# Side-chain substitutions in an antibody Fv against an ArsR family regulator

The target is an ArsR family transcriptional regulator from Comamonas.

Target sequence: MAEQTIEAAAHKILYILVVEQSLRTQESMSAKALAADLQRHGLSDGDQRAGLDLAVRKGWLQMGADGAVQLTDAGFDLNFNQ

Starting Fv, numbered sequentially along each chain: VH: QVQLQESGPGLVKPSETLSLTCTVSGFSLSNSDVHWVRQAPGKGLEWLGVISSRGYTRYNTPFTSRLTISVDTSKNQFSLKLSSVTAADTAVYYCARQKDPHLDHWGQGTLVTVSS VL: EIVLTQSPDFQSVTPKEKVTITCRASQSVSDILHWYQQKPDQSPKLLIKHADELESGIPSRFSGSGSGTDFTLTINSLEAEDAATYYCQQTYSSPQTFGQGTKLEIK

The two are predicted to dock like this:
């Protein structure tokens, strides 16, 4: 269903930030750099936006004033140690 | 039962530092953020800042030079210090818990008056 | 930062009437907007989270709607105990911000 697809996109965003980019809690990634990484992973612009919004809604990410995406303690603590 | 309670002196002189404590119970400090919000008499709510479950802080822009939020996990206490206060800092100060993206539990508030 | 503008600032209402309060964000906050009720001399209390999710223990006469920039809090049959000030809050973007408040009084 559509919600499961959006949840998968949100989790992929968190995986890229925490595992691939090695961001630690409270660190940020620019909107441009994140979009480039998500494009390489095959996420459409729509899936990127929906996934980001869900991650913010869950409290895993926080948007900054300049569009940067900040990892929260809750987002960093998601179980990605695989 | 989640509880938060603010305490501190009710009167602070201009130019001094306002110091408050929020004592908490009934939730894990390791998975909750604590926010400080104030309300001037007869006015609306103003977000001051947050300390993350791991001790990282973010402050509202007007307060970045004057505000310090900290935690002492051994005492289940959060602290707020606001330096160089003026009459404009007179307000009821609240601490509030965020476990999800909203503030689901609030303390009772403590009035701080800045007066000569 | 995202400015939230509530409307009206003040409304005097009769019990059992339907009351609508609006909150407009200066830019999209998705559905990541929350409503709080503050009765005189009390702490704020969460009513609605994520635009339309009623918090546990809140009467069903309260409801919320909206997404993006335009949000509405509705009280379908006002009761005297609903006299309070109501605030919207966005937690989509840092810094988190509150609307200026809407005060409801009973006639």
């Amino acid at each position: 269903m559509a919600e499961q697809t959006i949840e998968a996109a949100a989790h992929k965003i968190l995986y890229i930030l925490v595992v691939e980019q090695s961001l630690r809690t409270q660190e940020s990634m620019s909107a441009k750099a994140l979009a480039a990484d998500l494009q390489r992973h095959g996420l459409s612009d729509g899936d990127q936006r929906a996934g980001l919004d869900l991650a913010v809604r869950k409290g895993w990410l926080q948007m900054g004033a300049d569009g940067a995406v900040q990892l929260t303690d809750a987002g960093f603590d998601l179980n990605f140690n695989q | 039962q989640v509880q938060l309670q603010e305490s501190g002196p009710g009167l602070v002189k201009p130019s001094e530092t306002l110091s408050l404590t929020c004592t908490v119970s009934g939730f894990s400090l390791s998975n909750s953020d604590v926010h400080w919000v104030r309300q001037a008499p007869g006015k609306g709510l103003e977000w001051l800042g947050v300390i993350s479950s791991r001790g990282y802080t973010r402050y509202n822009t007007p307060f970045t030079s004057r505000l310090t939020i900290s935690v002492d996990t051994s005492k289940n206490q959060f602290s707020l210090k606001l330096s160089s206060v003026t009459a404009a800092d007179t307000a009821v100060y609240y601490c509030a818990r965020q476990k999800d993206p909203h503030l689901d539990h609030w303390g009772q508030g403590t009035l701080v008056t800045v007066s000569s | 930062e995202i400015v939230l503008t509530q409307s009206p600032d003040f409304q005097s209402v009769t019990p059992k009437e339907k009351v609508t309060i609006t909150c407009r964000a200066s830019q999209s906050v998705s559905d990541i907007l929350h409503w709080y009720q503050q009765k005189p001399d009390q702490s704020p209390k969460l009513l609605i989270k994520h635009a339309d999710e009623l918090e546990s223990g809140i009467p069903s006469r309260f409801s919320g709607s909206g997404s993006g920039t335009d949000f509405t809090l509705t009280i379908n049959s006002l009761e005297a105990e609903d006299a309070a000030t109501y605030y919207c809050q966005q937690t989509y973007s840092s810094p988190q911000t509150f609307g200026q408040g809407t005060k409801l009084e009973i006639k």

All structures and effects here come from comparing computed models of the interface, not from measurement.

## Step 1: heavy S52E

Carrying heavy S52E, the binder forms a far weaker predicted interaction than the starting design, which serves as the reference. Heavy Ser52, in CDR-H2, hydrogen-bonds to target Asp73, while the variant has no reliable pose. Glutamate plausibly crowds and repels that carboxylate.

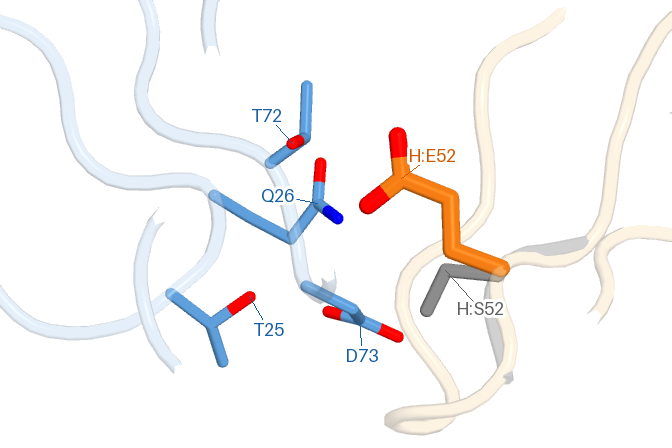
Heavy S52E overlaid on the reference pose near target Asp73, with the old side chain gray, the new one orange and target residues blue. In every panel, a dashed line is a polar contact in that particular model; the text counts only contacts that most of the models share.

## Step 2: light I32G

Light I32G, within CDR-L1, is predicted to disfavor binding. The isoleucine rests against Val56 and Arg57 on a target helix. The variant cannot be placed with confidence, but glycine has no side chain to supply that packing.

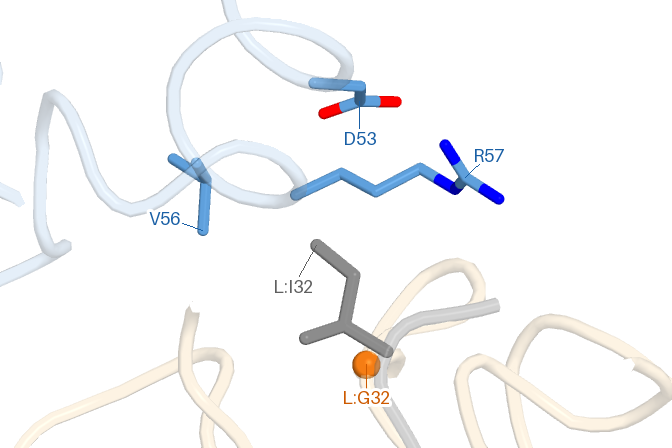
Light I32G beside target Asp53, Val56 and Arg57.

## Step 3: heavy R58A and light I32D

The thing to know about heavy R58A with light I32D is that the pair greatly weakens the modelled interaction, leaving the pose uncertain. Alanine removes a CDR-H2 arginine that grazes target Gln26, Gln62 and Gln70, while aspartate puts charge where isoleucine meets target Val56. Either could be responsible.

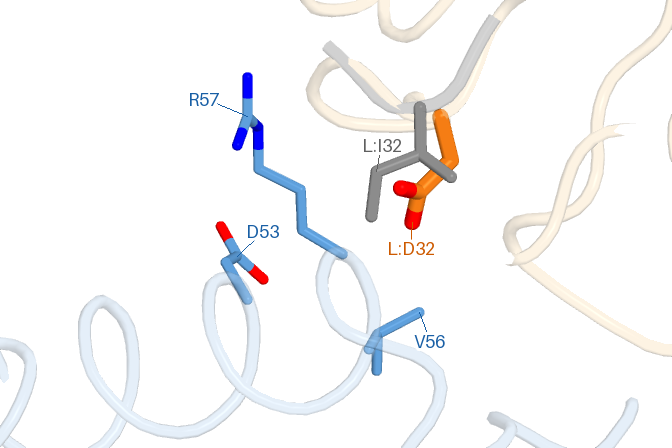
Light I32D overlaid on the reference pose near target Val56 and Arg57.

## Step 4: heavy R58H

Heavy R58H alone is expected to leave the binder holding the target much less tightly. No dependable pose emerges, and the arginine's faint contacts do not explain so large a loss. Its length or positive charge may matter.

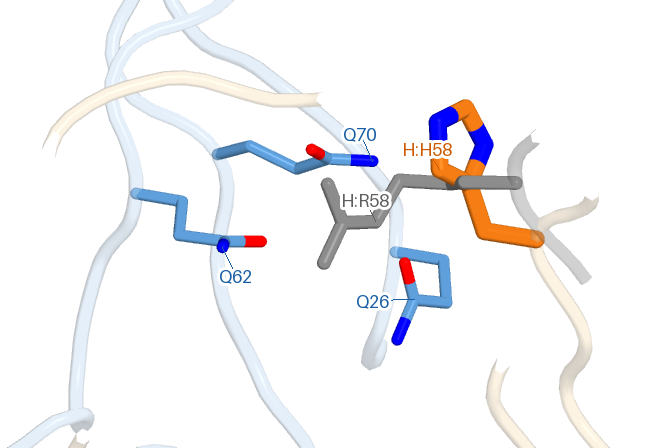
Heavy R58H with target Gln26, Gln62 and Gln70.

## Step 5: heavy R54G

Our model estimates that heavy R54G sharply diminishes binding. This CDR-H2 arginine forms a salt bridge with target Asp77, lies against Asp73 and Phe76, and makes a backbone hydrogen bond to Asp73. The variant's pose is unresolved, but glycine offers neither the charge nor the bulk.

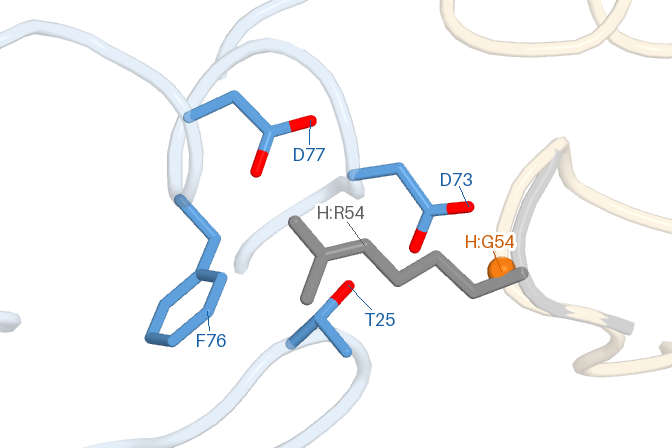
Heavy R54G overlaid on the reference pose near target Asp73, Phe76 and Asp77.

## Step 6: light S94G

A change is made in CDR-L3: light S94G. The predicted outcome is a steep decline, with no settled pose. Light Ser94 touches target Gln62 and pairs backbone to backbone with Met63 in a strand. Glycine could keep that bond in principle, so added flexibility may be the cost.

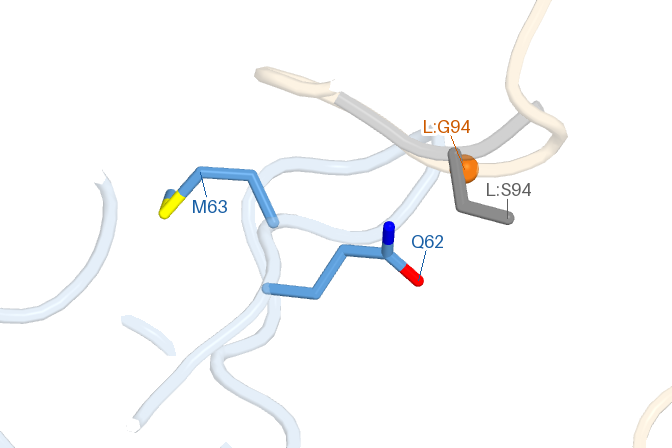
Light S94G beside target Gln62 and Met63.

## Step 7: light Q96W

Carrying light Q96W, the binder forms a stronger predicted interaction than the reference. The CDR-L3 glutamine has no consistent partner, whereas tryptophan hydrogen-bonds to target Gln62, perhaps because its rigid ring holds a donor in place. Packing is lost between heavy Arg54 and target Phe76, and between light Ser94 and target Gln62. This variant becomes the reference.

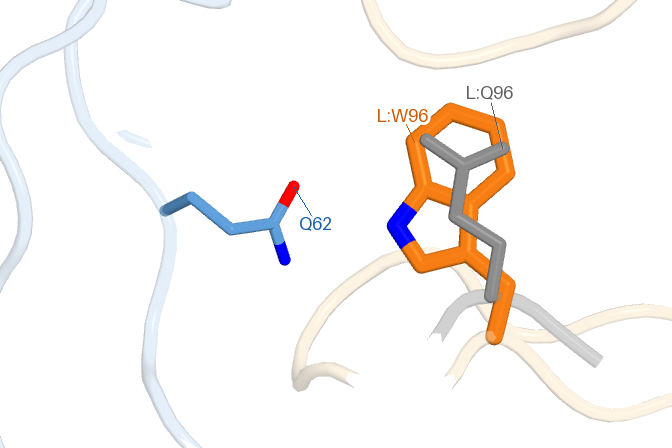
Light Q96W with target Gln62.

## Step 8: heavy R54P and Y56R

Heavy R54P and Y56R, both within CDR-H2, strongly disfavor predicted binding and leave no trustworthy pose. Proline cannot keep the salt bridge to target Asp77, and arginine replaces a ring lying against target Thr25 and Gln26. Their separate costs are unknown here.

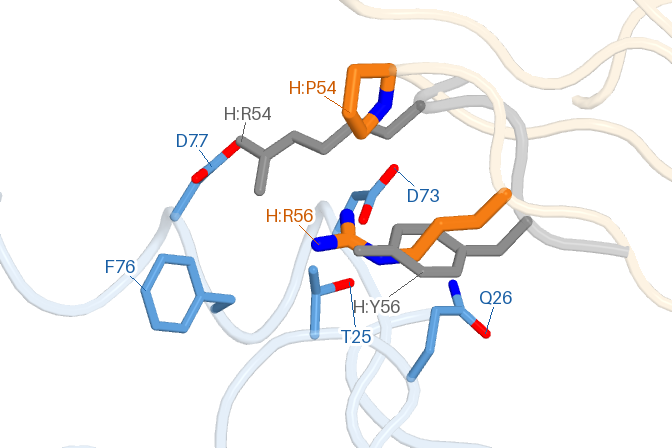
Heavy R54P and Y56R near target Thr25, Gln26, Asp73 and Asp77.

## Step 9: heavy R58K and light S94T

The thing to know about heavy R58K with light S94T is that together they strengthen the computed interaction. Lysine hydrogen-bonds to target Gln70, which arginine only brushes. Threonine keeps the backbone pairing with target Met63, adds another with Ala65, gains a further hydrogen bond to the Met63 backbone and rests against Gln62.

Threonine's branched side chain suits an extended backbone, but neither substitution can be credited alone. Both join light Trp96 in the reference.

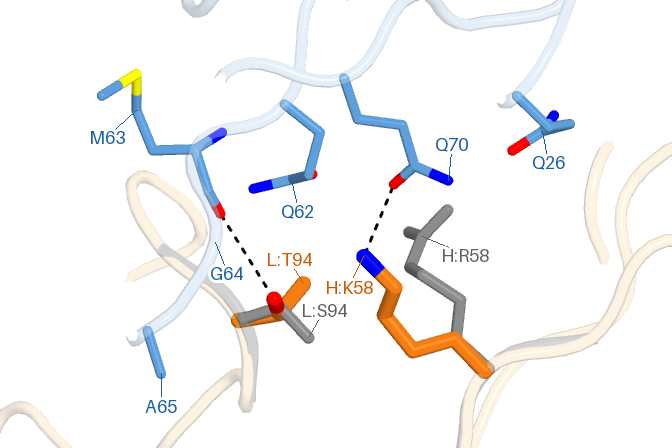
Light S94T and heavy R58K near target Gln62, Met63, Ala65 and Gln70.

## Step 10: heavy S52D and light T94P

Heavy S52D with light T94P is expected to leave the binder attached far less tightly, and its placement is uncertain. Aspartate would face the like charge of target Asp73, while proline lacks the amide hydrogen for pairing with the target strand. Both may contribute.

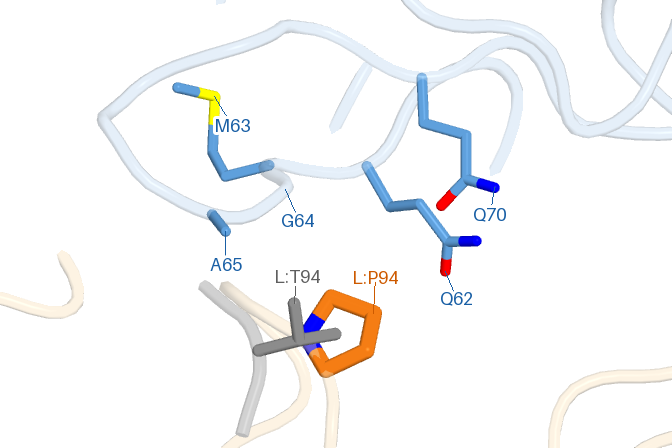
Light T94P beside target Gln62, Met63, Gly64 and Ala65.

## Step 11: heavy S52T

Our model estimates that heavy S52T diminishes binding. Threonine preserves the hydrogen bond to target Asp73, but neighboring heavy Ser53 loses both of its bonds to that residue. The extra methyl group seems to disturb a close fit.

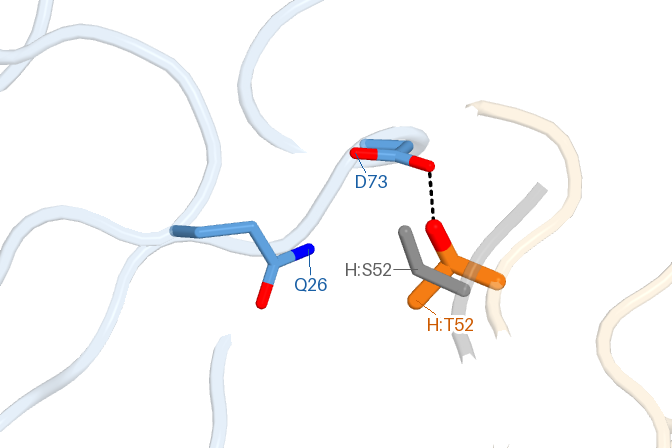
Heavy S52T with target Gln26 and Asp73.

## Step 12: heavy Y56Q

The binder receives heavy Y56Q, and the predicted outcome is a large decline. Glutamine still touches target Gln26 but loses Thr25, and heavy Ser53 gives up its backbone hydrogen bond to target Asp73. A narrow, flexible side chain appears to be a poor replacement for the ring.

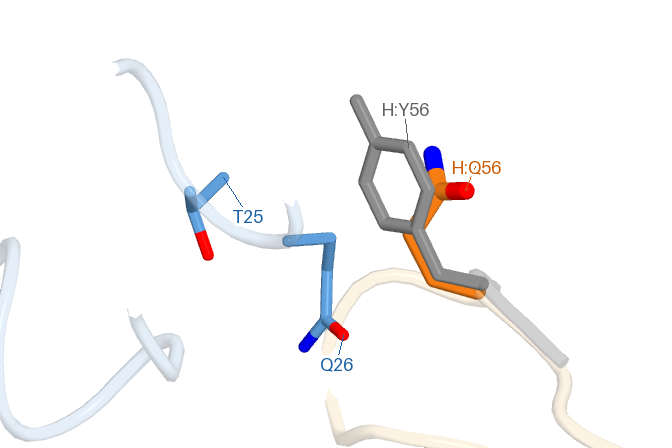
Heavy Y56Q beside target Thr25 and Gln26.

## Step 13: light I32G and T91V

Carrying light I32G and T91V, the binder forms a much weaker modelled interaction than the reference, with no well-defined pose. Glycine again removes the side chain that meets target Val56 and Arg57. Valine takes the hydroxyl from a CDR-L3 residue that only skims target Val56 and Gln62. Its share is unclear, because the reference has changed since step 2.

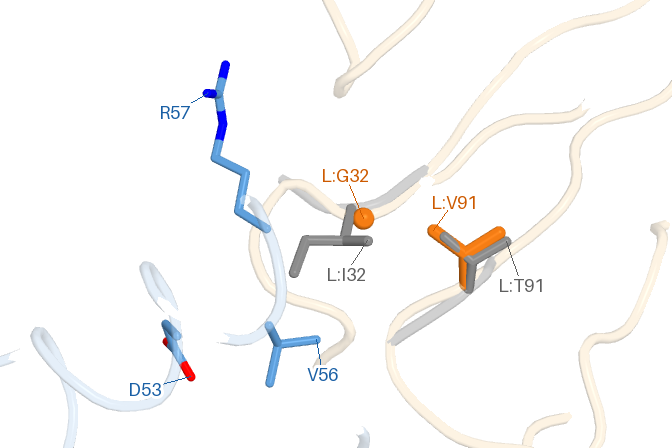
Light I32G and T91V overlaid on the reference pose near target Val56 and Arg57.

## Step 14: heavy Y56L

Heavy Y56L, within CDR-H2, is predicted to disfavor binding strongly. Like glutamine, leucine keeps contact with target Gln26 and loses Thr25. Hydrophobicity alone apparently cannot replace tyrosine's reach and flat face.

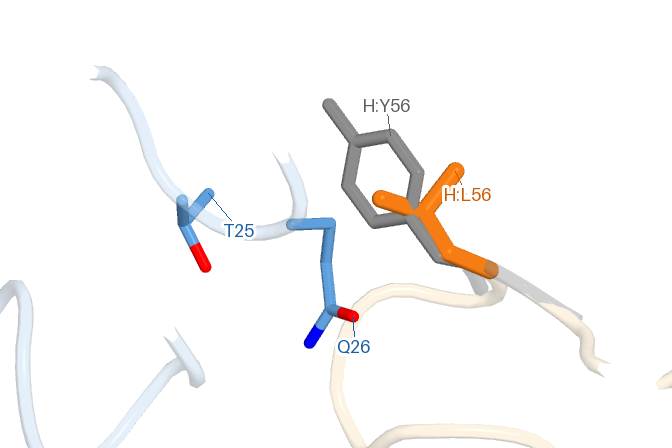
Heavy Y56L beside target Thr25 and Gln26.

## Step 15: heavy P101A

The thing to know about heavy P101A is that it strengthens the predicted interaction. Alanine keeps this CDR-H3 position against target Arg57 and adds a hydrogen bond between their backbones, plausibly through the amide hydrogen that proline lacks. Heavy Asp100 gains contact with target Lys58, while light Tyr92 loses its hydrogen bond to target Asp53. The substitution joins the reference.

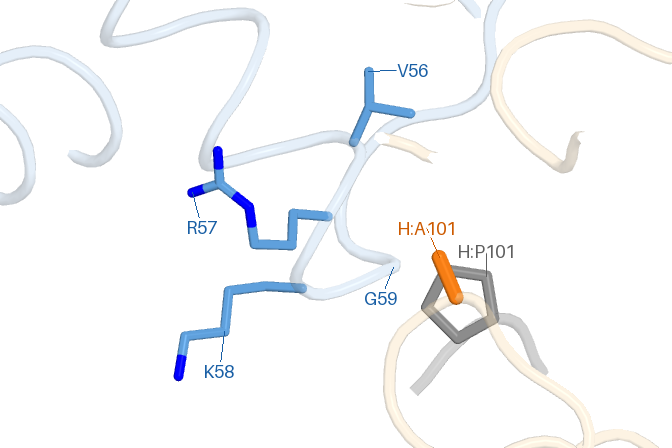
Heavy P101A with target Val56, Arg57, Lys58 and Gly59.

## Step 16: heavy Y56R

Heavy Y56R is expected to leave the binder gripping the target far less tightly. Arginine retains contact with target Thr25 and Gln26, and both it and heavy Arg54 gain salt bridges to target Asp73. However, the hydrogen bonds from heavy Ser53 and the heavy Arg54 backbone to that aspartate disappear, suggesting that charge pairing cannot compensate for them.

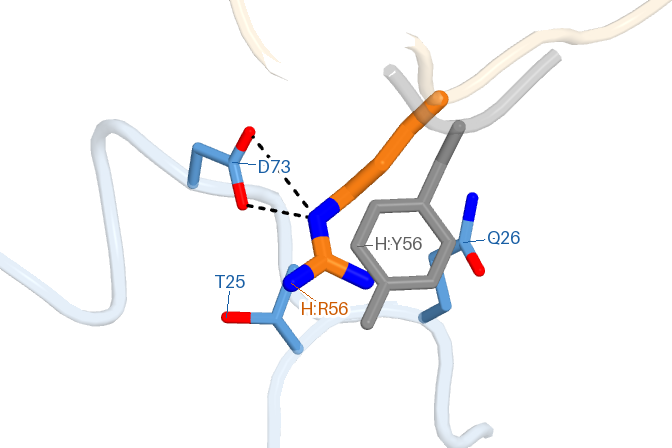
Heavy Y56R with target Thr25, Gln26 and Asp73.

## Step 17: heavy Y56N and A101D

Our model estimates that heavy Y56N with A101D greatly diminishes binding, and it finds no convincing pose. Asparagine removes the ring beside target Thr25 and Gln26, while aspartate may fit poorly where alanine approaches the target Arg57 backbone. The effects cannot be separated.

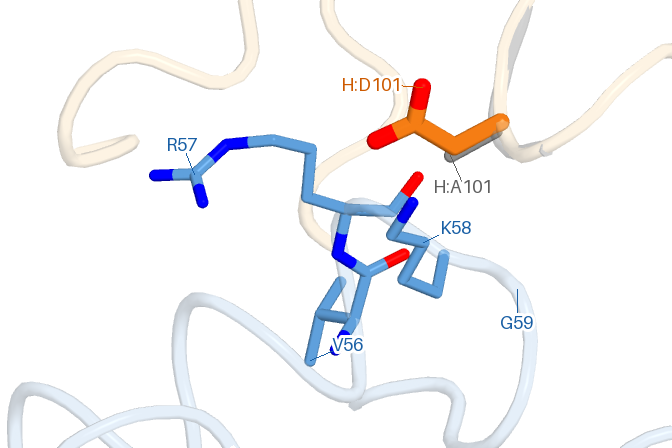
Heavy A101D overlaid on the reference pose near target Arg57 and Lys58.

## Step 18: heavy S52L

A change is made to the binder: heavy S52L. The computed outcome is a large decline. Leucine presses against target Asp73 without serine's hydrogen bond, and the likely cost of covering a carboxylate with hydrocarbon outweighs a new salt bridge to it from heavy Arg54.

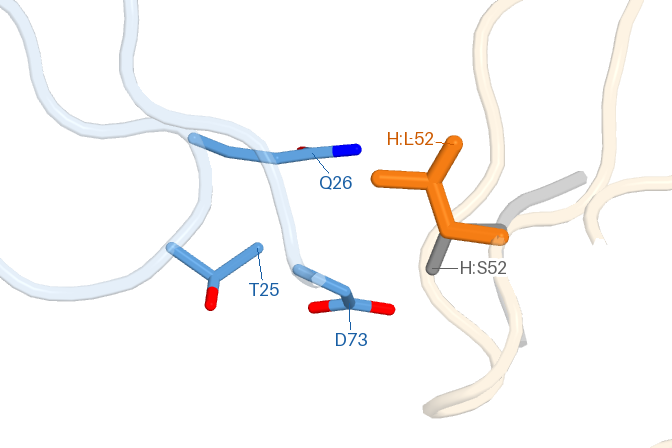
Heavy S52L with target Thr25, Gln26 and Asp73.

## The design and the target's preferences

The best design is the reference from step 15, combining heavy R58K and P101A with light S94T and Q96W. It is predicted to bind far better than the start, with a confidently modelled interface.

Its sequence: VH: QVQLQESGPGLVKPSETLSLTCTVSGFSLSNSDVHWVRQAPGKGLEWLGVISSRGYTKYNTPFTSRLTISVDTSKNQFSLKLSSVTAADTAVYYCARQKDAHLDHWGQGTLVTVSS VL: EIVLTQSPDFQSVTPKEKVTITCRASQSVSDILHWYQQKPDQSPKLLIKHADELESGIPSRFSGSGSGTDFTLTINSLEAEDAATYYCQQTYSTPWTFGQGTKLEIK

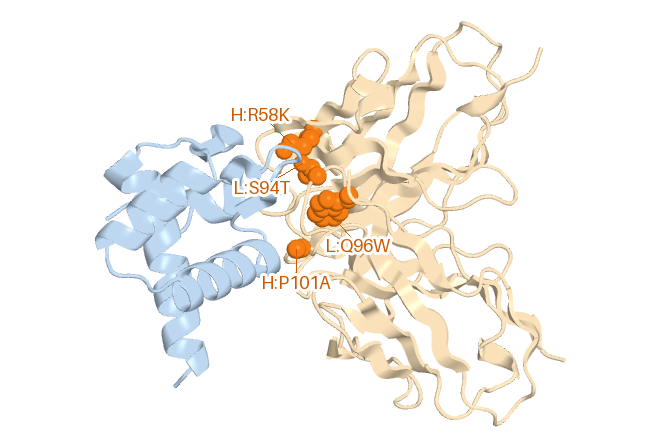
The whole complex, with the target pale blue, the binder pale orange and side chains that differ from the start as orange spheres.

Around target Asp73 and Asp77, the predictions favor the hydrogen bonds of heavy Ser52 and Ser53 and the positive charge of heavy Arg54, with aromatic heavy Tyr56 covering target Thr25 and Gln26. At target Val56 and Arg57, they favor hydrophobic light Ile32 and a small residue with a free backbone amide at heavy 101, alongside the salt bridge from light Asp31.

Along target Gln62 to Ala65, they favor backbone pairing through light Tyr92 and Thr94, plus a hydrogen bond from light Trp96. Light Thr94 is supported only together with heavy Lys58, which reaches target Gln70.

The predictions argue against larger or acidic residues at heavy 52, nonaromatic replacements at heavy 56, histidine at heavy 58, and glycine at heavy 54, light 32 or light 94. They also disfavor trading the hydrogen bonds around target Asp73 for new salt bridges.